# A minibinder for fructosamine-3-kinase

The target is fructosamine-3-kinase from Aneurinibacillus migulanus.

Target sequence: MPDFVYEHLKEHDIVAEHSISGGDICEAMTVLVDGERCFLKWRADAPPRFFTWESEGLITLKNAHNTKQTGIHVPEVKQVGEKFLLLEWMEPGSKTATTAEVLGQGLALQHQCVASVFGQKDDGFIGRLTQPKGQDEDWASLYATKRLAPFLSFGDSLWPCQRLQRLETLCVRINDLLDHKPLPSLLHGDLWSGNWMVVQTANGIVPALIDPAVSYGDREQDLAMTELFGGFPSSFYNAYNEVYPIDHAGYEERRPLYQLYYLLVHLALFGESYGTSVDQILKHYVE

Starting binder sequence: MNYTPEEEAELKKKAVKAFREALRRNEFESEEDIERTMELLEYFGEKGDEQAERYYQIQLRAFR

Predicted starting complex, target first:
Amino acid sequence: MPDFVYEHLKEHDIVAEHSISGGDICEAMTVLVDGERCFLKWRADAPPRFFTWESEGLITLKNAHNTKQTGIHVPEVKQVGEKFLLLEWMEPGSKTATTAEVLGQGLALQHQCVASVFGQKDDGFIGRLTQPKGQDEDWASLYATKRLAPFLSFGDSLWPCQRLQRLETLCVRINDLLDHKPLPSLLHGDLWSGNWMVVQTANGIVPALIDPAVSYGDREQDLAMTELFGGFPSSFYNAYNEVYPIDHAGYEERRPLYQLYYLLVHLALFGESYGTSVDQILKHYVE
Amino acid sequence: MNYTPEEEAELKKKAVKAFREALRRNEFESEEDIERTMELLEYFGEKGDEQAERYYQIQLRAFR
């Protein structure tokens, strides 16, 4: 456990327990803080506000799920530092037939929490990348300028010229593609199958959400991310649609456009193994 | 003062790079940089440079 965690929590009795493997961005372990088991994650090279922004997102999600009584658990933030986040420990549970249904219904209720504008007030993060701040009443403008266009800077020396031109063209044409006038819904922002889990609570076994990149946007963006790498059963989607039906035909047309953001993130972080998927989506919309 | 075609090409490249960097950082370094970059992208777009026109259209949404 790093010295900066001991120093920040020096007024507490702290005992390191077990390292937890599997995180790509942060180190993680269980710790006892004054006898209470907690989940500690840290990153020695964290940029300013890295954990602060995550903690604000968790608090926002927790408040929404408590207010809407969704049955989805969000871990309590115990402490936050510049280079670490201390969370409630959640005992893993076994997935049941009903946990995916609760997740679907609860996500739909979360998406009914709307803001007055799209976007976010402060710079945030998606993985190691910045998710730019910005607020706009026009979703198409926000998505193009704050989610897609920042990747144009990665094209100067690393991308094929055709990929760069296609992304430029897509950003110019964004209003023709995003003309459906969505509400500014509270998004999880990074909802792939690794960012939900099933947990044991005093009130039973429930789904939980972790590792958000909270922003306000089109709810279809969260749904598109659940489909990008798979791992969500049909019962999740059925339960979601019972609570908050989608325009299925319109969503089918927009889904690759929303998946494009996450594929661009992966291309930037992990390289050209994601390039074919990005190029196929770009070609689909601009050619 | 008139620029040669080679000087204009260099000015356009610099304007595109400045705008890409501002998109990445979510800000320009100064108000003068915004104005200069906007003027150059508009100028080259009006002359038929398709890339400059695309960046000009993106800029109108990004840095109002």

All structures and binding effects described here are computed predictions, and none has been measured.

## The acidic site at target Glu168

Problem 1. Predict the direction in which the binder replacements F19A, R24G and Q51R shift affinity for the target.

Solution. Upward; predicted affinity rises. In the binder's third helix, Gln51 hydrogen-bonds to target Glu168, whereas the longer, positive Arg51 lies against it and forms a salt bridge. In the first helix, Gly24 only grazes target Pro150 and Ser153, where Arg24 rested on the serine, and position 19 makes no lasting contact either way.

Binder Ile58 gains contact with target Glu168, binder Arg20 lets go of target Glu168 and Ser153, and binder Gln57 eases off target Val172. The benefit cannot be assigned to one replacement. All three are kept, and this mutant becomes the parent sequence.

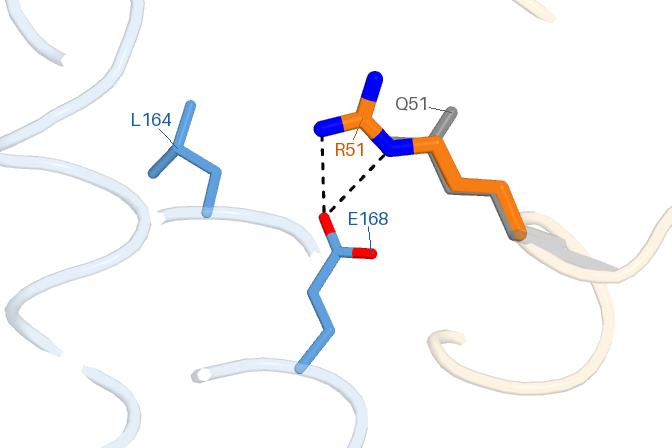
Q51R beside target Leu164 and Glu168, with the old side chain gray, the new one orange and target residues blue. The close-ups each come from a single predicted structure, whose polar contacts are dashed; some don't hold up in repeat predictions, and the text doesn't count them.

Problem 2. Explain what R20K, R54Y and A62E do to binding.

Solution. They are predicted to impair it severely, leaving no reliable bound arrangement. In the parent, Arg20 forms a salt bridge with target Asp156, Arg54 forms one with target Glu168, and Ala62 rests on target Thr145. Lysine has less reach than arginine, and glutamate puts bulk and charge where a methyl group sat. Either could matter, but the cause is unresolved. The parent sequence stays.

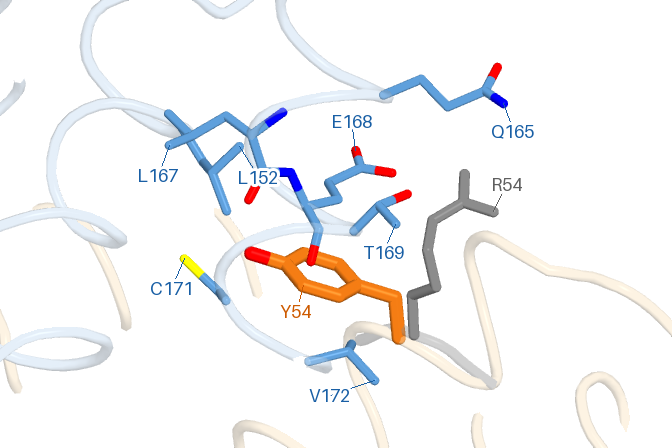
R54Y overlaid on the parent's pose, near target Leu152, Glu168, Thr169 and Val172.

## The binder's loop and third helix

Problem 3. Could N26G, M38A and G45A weaken the interaction with the target?

Solution. Unlikely; it is expected to stay similar. Binder Asn26, in a loop, touches target Pro132 and hydrogen-bonds to target Lys146 and the backbone of Lys133. Gly26 retains only a bond to the Lys146 partner, made through its own backbone, which may partly compensate. Positions 38 and 45, in the binder's second helix, have no stable target contact. The replacements are not kept.

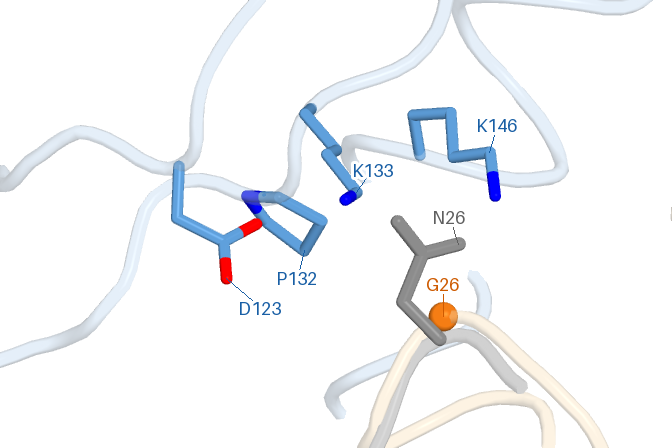
N26G with target Asp123, Pro132, Lys133 and Lys146.

Problem 4. Imagine a mutant differing from the parent sequence only by N26G, I58L and R61M. How would its affinity compare?

Solution. Predicted affinity is far lower, and the mutant cannot be placed reliably on the target. The parent's Ile58 fits against target Glu168, Cys171 and Val172, while its Arg61 lies along target Ser141, Thr145 and Ile174 and bonds to the Cys171 backbone. Leucine branches differently, and methionine cannot donate that hydrogen bond. Since mutant 3 tolerates N26G, suspicion falls on one or both of these changes. The parent is retained.

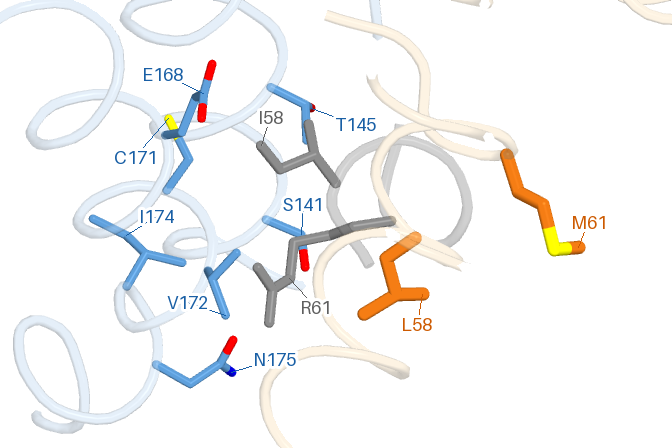
I58L and R61M overlaid on the parent's pose, near target Ser141, Thr145, Cys171 and Val172.

Problem 5. Predict which way N26G, R51E and I58L shift affinity.

Solution. Sharply downward in the prediction, with no dependable complex. Glu51 puts a negative charge where binder Arg51 paired with target Glu168, so repulsion is plausible. I58L also appears in a second large loss, suggesting that the surface at target Cys171 and Val172 prefers isoleucine's shape, though neither mutant isolates it. The parent stands.

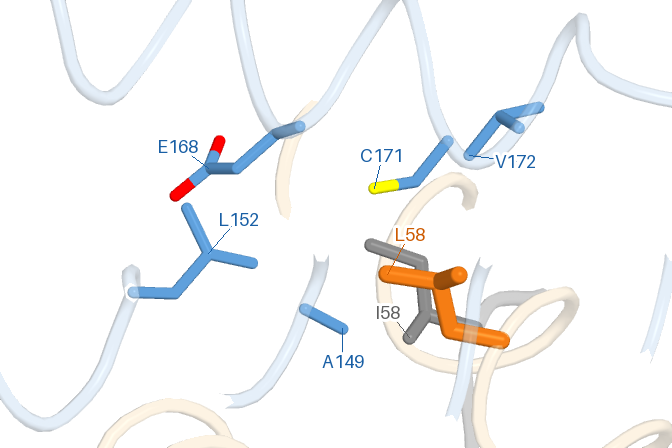
I58L among target Ala149, Leu152, Glu168, Cys171 and Val172.

Problem 6. Explain how E21I, Y55F and R61F affect binding.

Solution. They impair modelled binding. Binder Phe55 keeps tyrosine's contacts with target Leu152 and Glu168 but lacks the hydroxyl that bonds to the glutamate. Binder Phe61 touches target Thr145 and bonds through its backbone to target Ser141, giving up arginine's bond to target Cys171. Binder position 21 only brushes target Ser153 with either side chain. The lost hydrogen bonds may explain the decline, and the mutant is dropped.

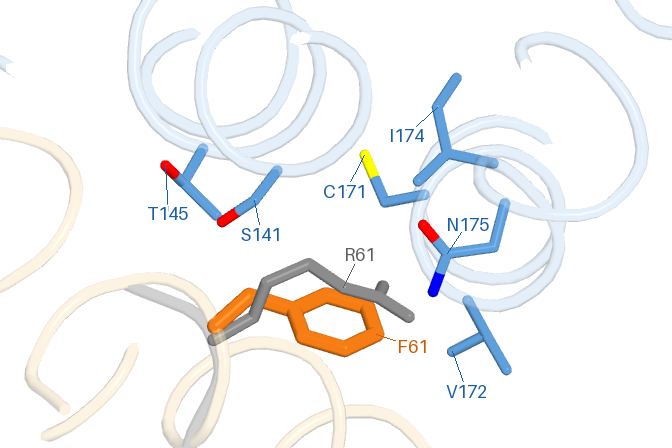
R61F near target Ser141, Thr145, Cys171 and Ile174.

## Positions on and off the contact face

Problem 7. Could V16I and I34M weaken the interaction?

Solution. Unlikely; they are predicted to strengthen it. Neither position, in the binder's first and second helices respectively, has a lasting target contact before or after, so contacts do not explain the gain. These hydrophobic replacements may improve the binder's internal packing. Both are carried into the new parent sequence.

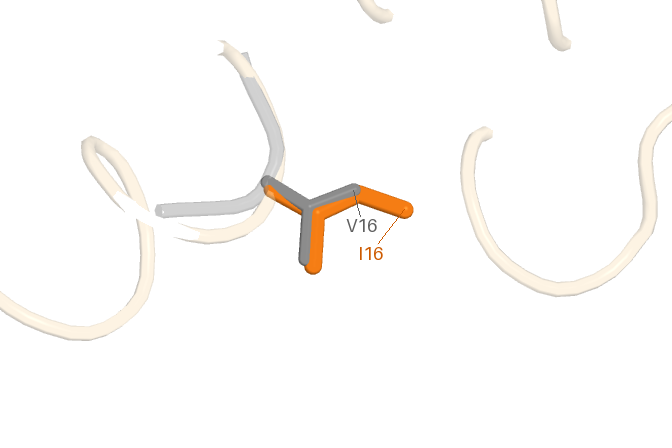
V16I in the binder, with no target residue near enough to draw.

Problem 8. Imagine the parent sequence with only G24N and Y55H added. How would its affinity compare?

Solution. Computed affinity is much lower. Binder His55 still hydrogen-bonds to target Glu168, but its smaller, more polar ring loses target Leu152. Binder Asn24 now rests on target Ser153, and the backbone of binder Ala62 loses a bond to target Lys146. Together with mutant 6, this suggests that Tyr55 contributes both hydrophobic cover and a hydrogen bond, although G24N may share the blame. Neither replacement is kept.

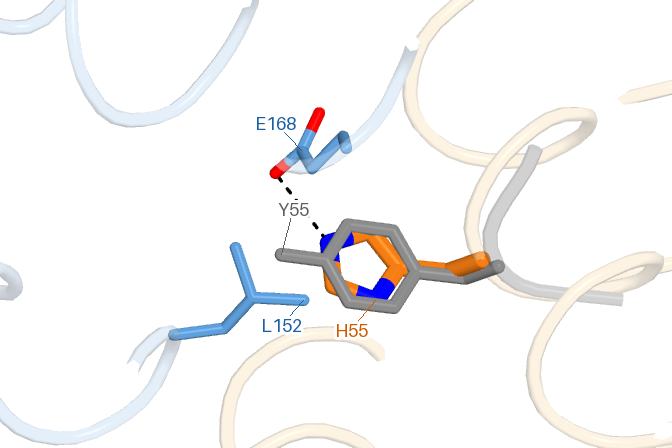
Y55H beside target Leu152 and Glu168.

Problem 9. Predict the direction in which N26G, G45A and E53G move affinity.

Solution. Downward; affinity is expected to drop. Binder Gly26 loses asparagine's contacts with target Pro132 and Lys133 and this time only skims target Lys146. Binder Arg54 also loses target Thr169, and binder Ala62 its bond to target Lys146. Positions 45 and 53 of the binder have no steady target partner. Because mutant 3 tolerates N26G and G45A in the earlier parent, E53G is a suspect, as flexible glycine may loosen the third helix. The parent is unchanged.

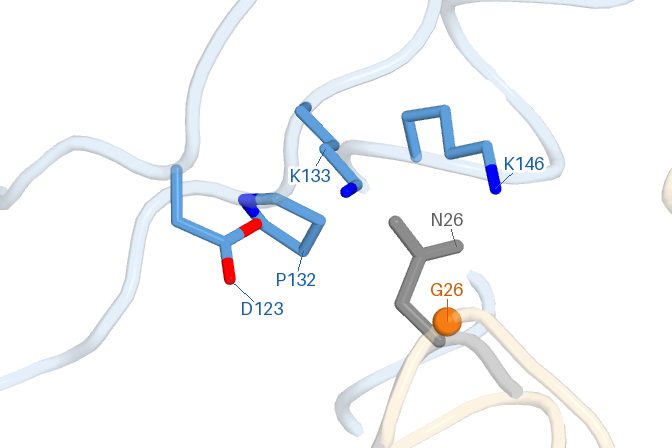
N26G near target Asp123, Pro132, Lys133 and Lys146.

Problem 10. Explain what R20L and L23A do to binding.

Solution. They greatly impair predicted binding, and no trustworthy placement emerges. In the parent's first helix, Arg20 lies against target Leu152 and pairs with target Asp156, while Leu23 covers target Ala149. Leucine cannot supply the charge, and alanine offers far less hydrophobic surface. The helix probably loses its grip through one or both changes, and the parent stays.

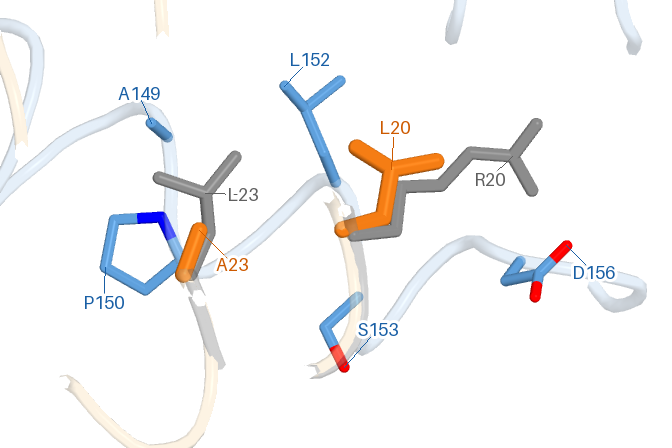
R20L and L23A overlaid on the parent's pose, near target Ala149, Leu152 and Asp156.

Problem 11. Could Y3F, G45A and E50P weaken the interaction?

Solution. Unlikely; the modelled interaction stays similar. These positions, in the binder's opening loop, second helix and third helix, do not engage the target steadily in either version. Proline often disrupts helices but appears tolerated at position 50, perhaps because it lies near the helix's start. None is carried forward.

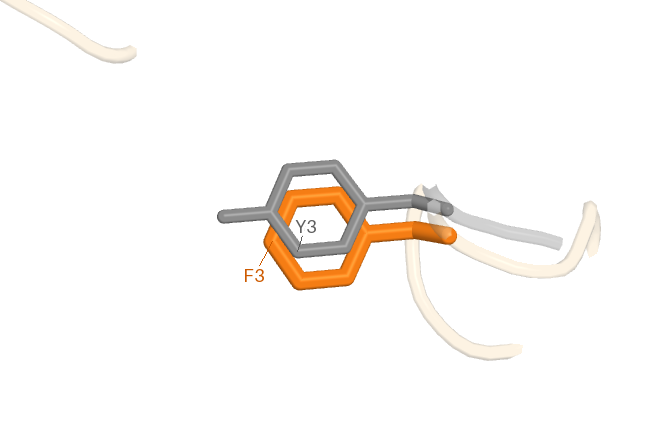
Y3F in the binder, with no target residue within drawing range.

## Polar contacts from target Glu168 to Asp136

Problem 12. Imagine a mutant differing from the parent sequence only by G24R and R51Q. How would its affinity compare?

Solution. Predicted affinity is comparable. Both replacements restore starting residues: binder Arg24 rests on target Ser153 again, and binder Gln51 makes a hydrogen bond to target Glu168 in place of the salt bridge. A neutral donor therefore seems adequate here. F19A may have contributed to the gain in mutant 1, though the background has since changed. The parent keeps Gly24 and Arg51.

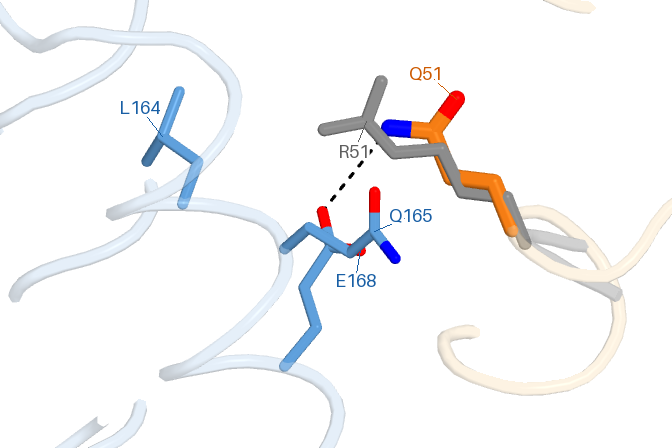
R51Q with target Leu164, Gln165 and Glu168.

Problem 13. Predict which way Y55F and A62L shift affinity.

Solution. Downward; computed affinity falls. Binder Phe55 again preserves the ring contacts but forfeits the hydrogen bond to target Glu168. Binder Leu62 still touches target Thr145, yet its backbone no longer bonds to target Lys146. Next door, binder Arg61 trades its bond to the target Cys171 backbone for bonds to target Ser141 and Asn175. The missing hydroxyl, the added bulk or both could be responsible. The mutant is set aside.

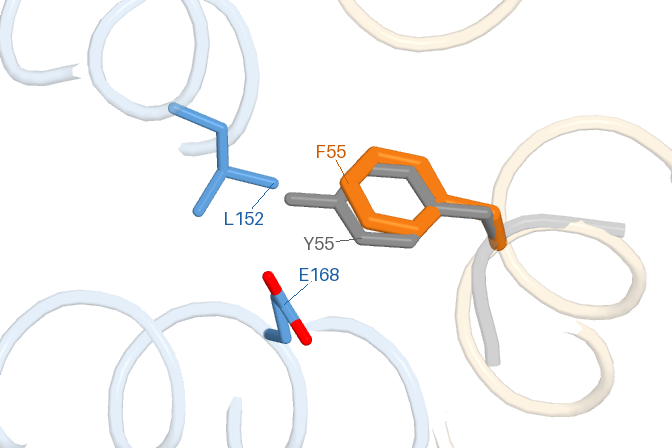
Y55F beside target Leu152 and Glu168.

Problem 14. Explain the effect of K17R, R51L and R64Q on binding.

Solution. They are predicted to impair it heavily, with no convincing bound structure. Each alters a salt bridge: binder Lys17 in the first helix pairs with target Asp156, binder Arg51 with target Glu168, and the binder's terminal Arg64 with target Asp136. K17R preserves charge, whereas the other two remove it, and leucine cannot even hydrogen-bond through its side chain. Losing two charged contacts together is a plausible cause. The parent is retained.

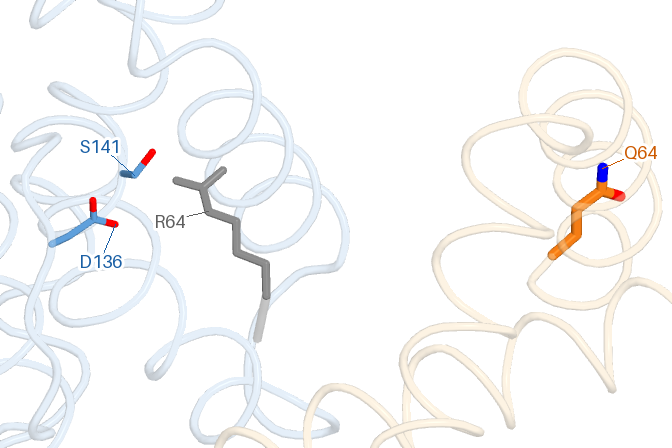
R64Q overlaid on the parent's pose, near target Asp136 and Ser141.

Problem 15. Could G24R, R51Q and E53A weaken the interaction?

Solution. Yes, the predicted weakening is large, and the binder's position becomes uncertain. This mutant differs from the roughly neutral mutant 12 only by E53A, which implicates that replacement in this background. Binder Glu53 has no regular target partner, so interface contacts offer no explanation. Alanine suits helices, so the losses with both alanine and glycine suggest that the glutamate side chain supports the binder's own structure or charge balance. The parent stands.

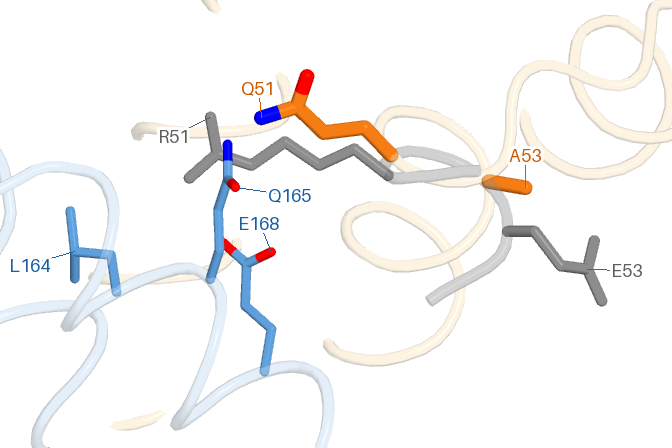
R51Q and E53A overlaid on the parent's pose, near target Leu164, Gln165 and Glu168.

## The surface around target Val172

Problem 16. Imagine the parent sequence altered only by R54F, R61L and R64K. How would its affinity compare?

Solution. Expected affinity is roughly unchanged. Binder Phe54 gives up the salt bridge to target Glu168 but spreads across target Leu152, Glu168, Cys171 and Val172. Binder Leu61 loses arginine's bonds to the target backbone and only grazes target Ser141 and Thr145, while binder Lys64 preserves the pairing with target Asp136. Binder Ile58 loses contact with target Glu168 and Val172. The new aromatic packing may offset these losses. The replacements are not adopted.

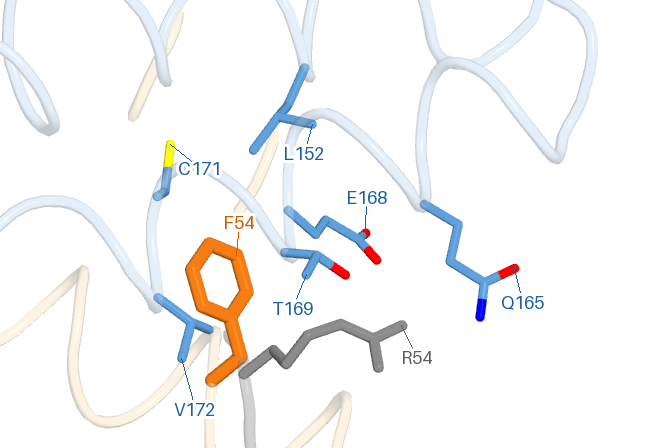
R54F among target Leu152, Glu168, Cys171 and Val172.

Problem 17. Predict the direction in which R54M, Y55F and Q57Y shift affinity.

Solution. Steeply downward, according to the prediction. Binder Met54 keeps only target Val172, Phe55 lacks its hydrogen bond, and Tyr57 loses glutamine's faint touch on the same valine. Target Glu168 is thus deprived of a salt bridge, a hydrogen bond and contact with binder Ile58. That combined loss, without the broad packing of Phe54, probably explains the result. The parent remains.

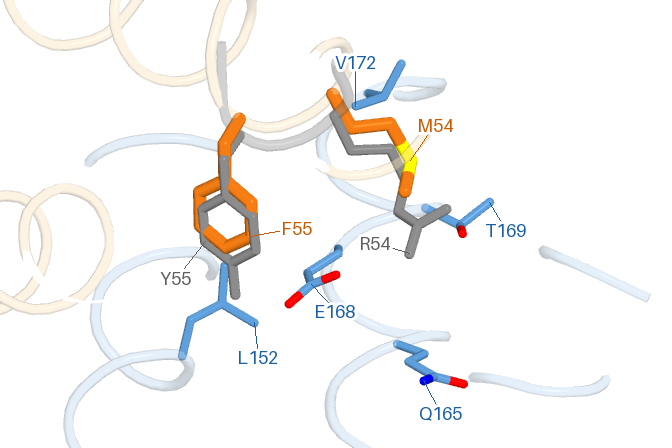
R54M and Y55F near target Leu152, Glu168, Thr169 and Val172.

## The whole interface

The best design is mutant 7, which carries V16I, F19A, R24G, I34M and Q51R. It is predicted to bind far better than the start, through a confidently modelled interface.

Final binder sequence: MNYTPEEEAELKKKAIKAAREALGRNEFESEEDMERTMELLEYFGEKGDERAERYYQIQLRAFR

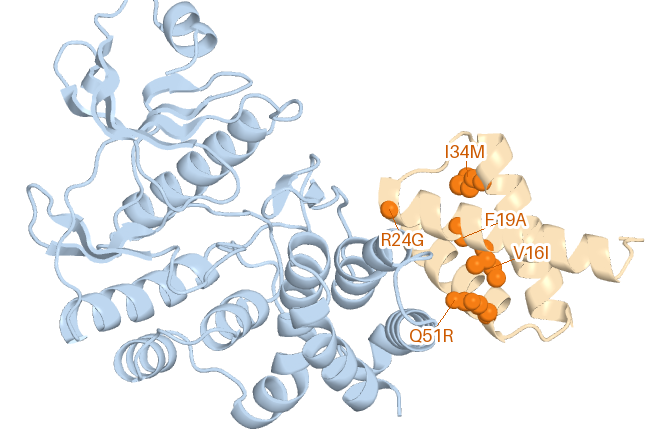
The final complex, with the target pale blue, the binder pale orange and side chains that differ from the start as orange spheres.

The predictions favor a binder that meets the target's acidic residues with positive or hydrogen-bonding side chains: Lys17 and Arg20 at target Asp156, Arg51, Arg54 and Tyr55 at target Glu168, and arginine or lysine at position 64 for target Asp136. They also favor hydrophobic contact from binder Leu23 on target Ala149, Tyr55 on target Leu152, Ile58 on target Cys171 and Val172, and a small Ala62 on target Thr145. In particular combinations, the binder tolerates Gly26, Gln51, or Phe54 together with Leu61.

The predictions disfavor replacing binder Arg20 or Tyr55, shrinking Leu23, swapping Ile58 for leucine, enlarging Ala62, or putting an acidic or hydrophobic residue at position 51, although these lessons come from grouped replacements. Away from the contact face, they favor keeping Glu53 and the pair Ile16 and Met34.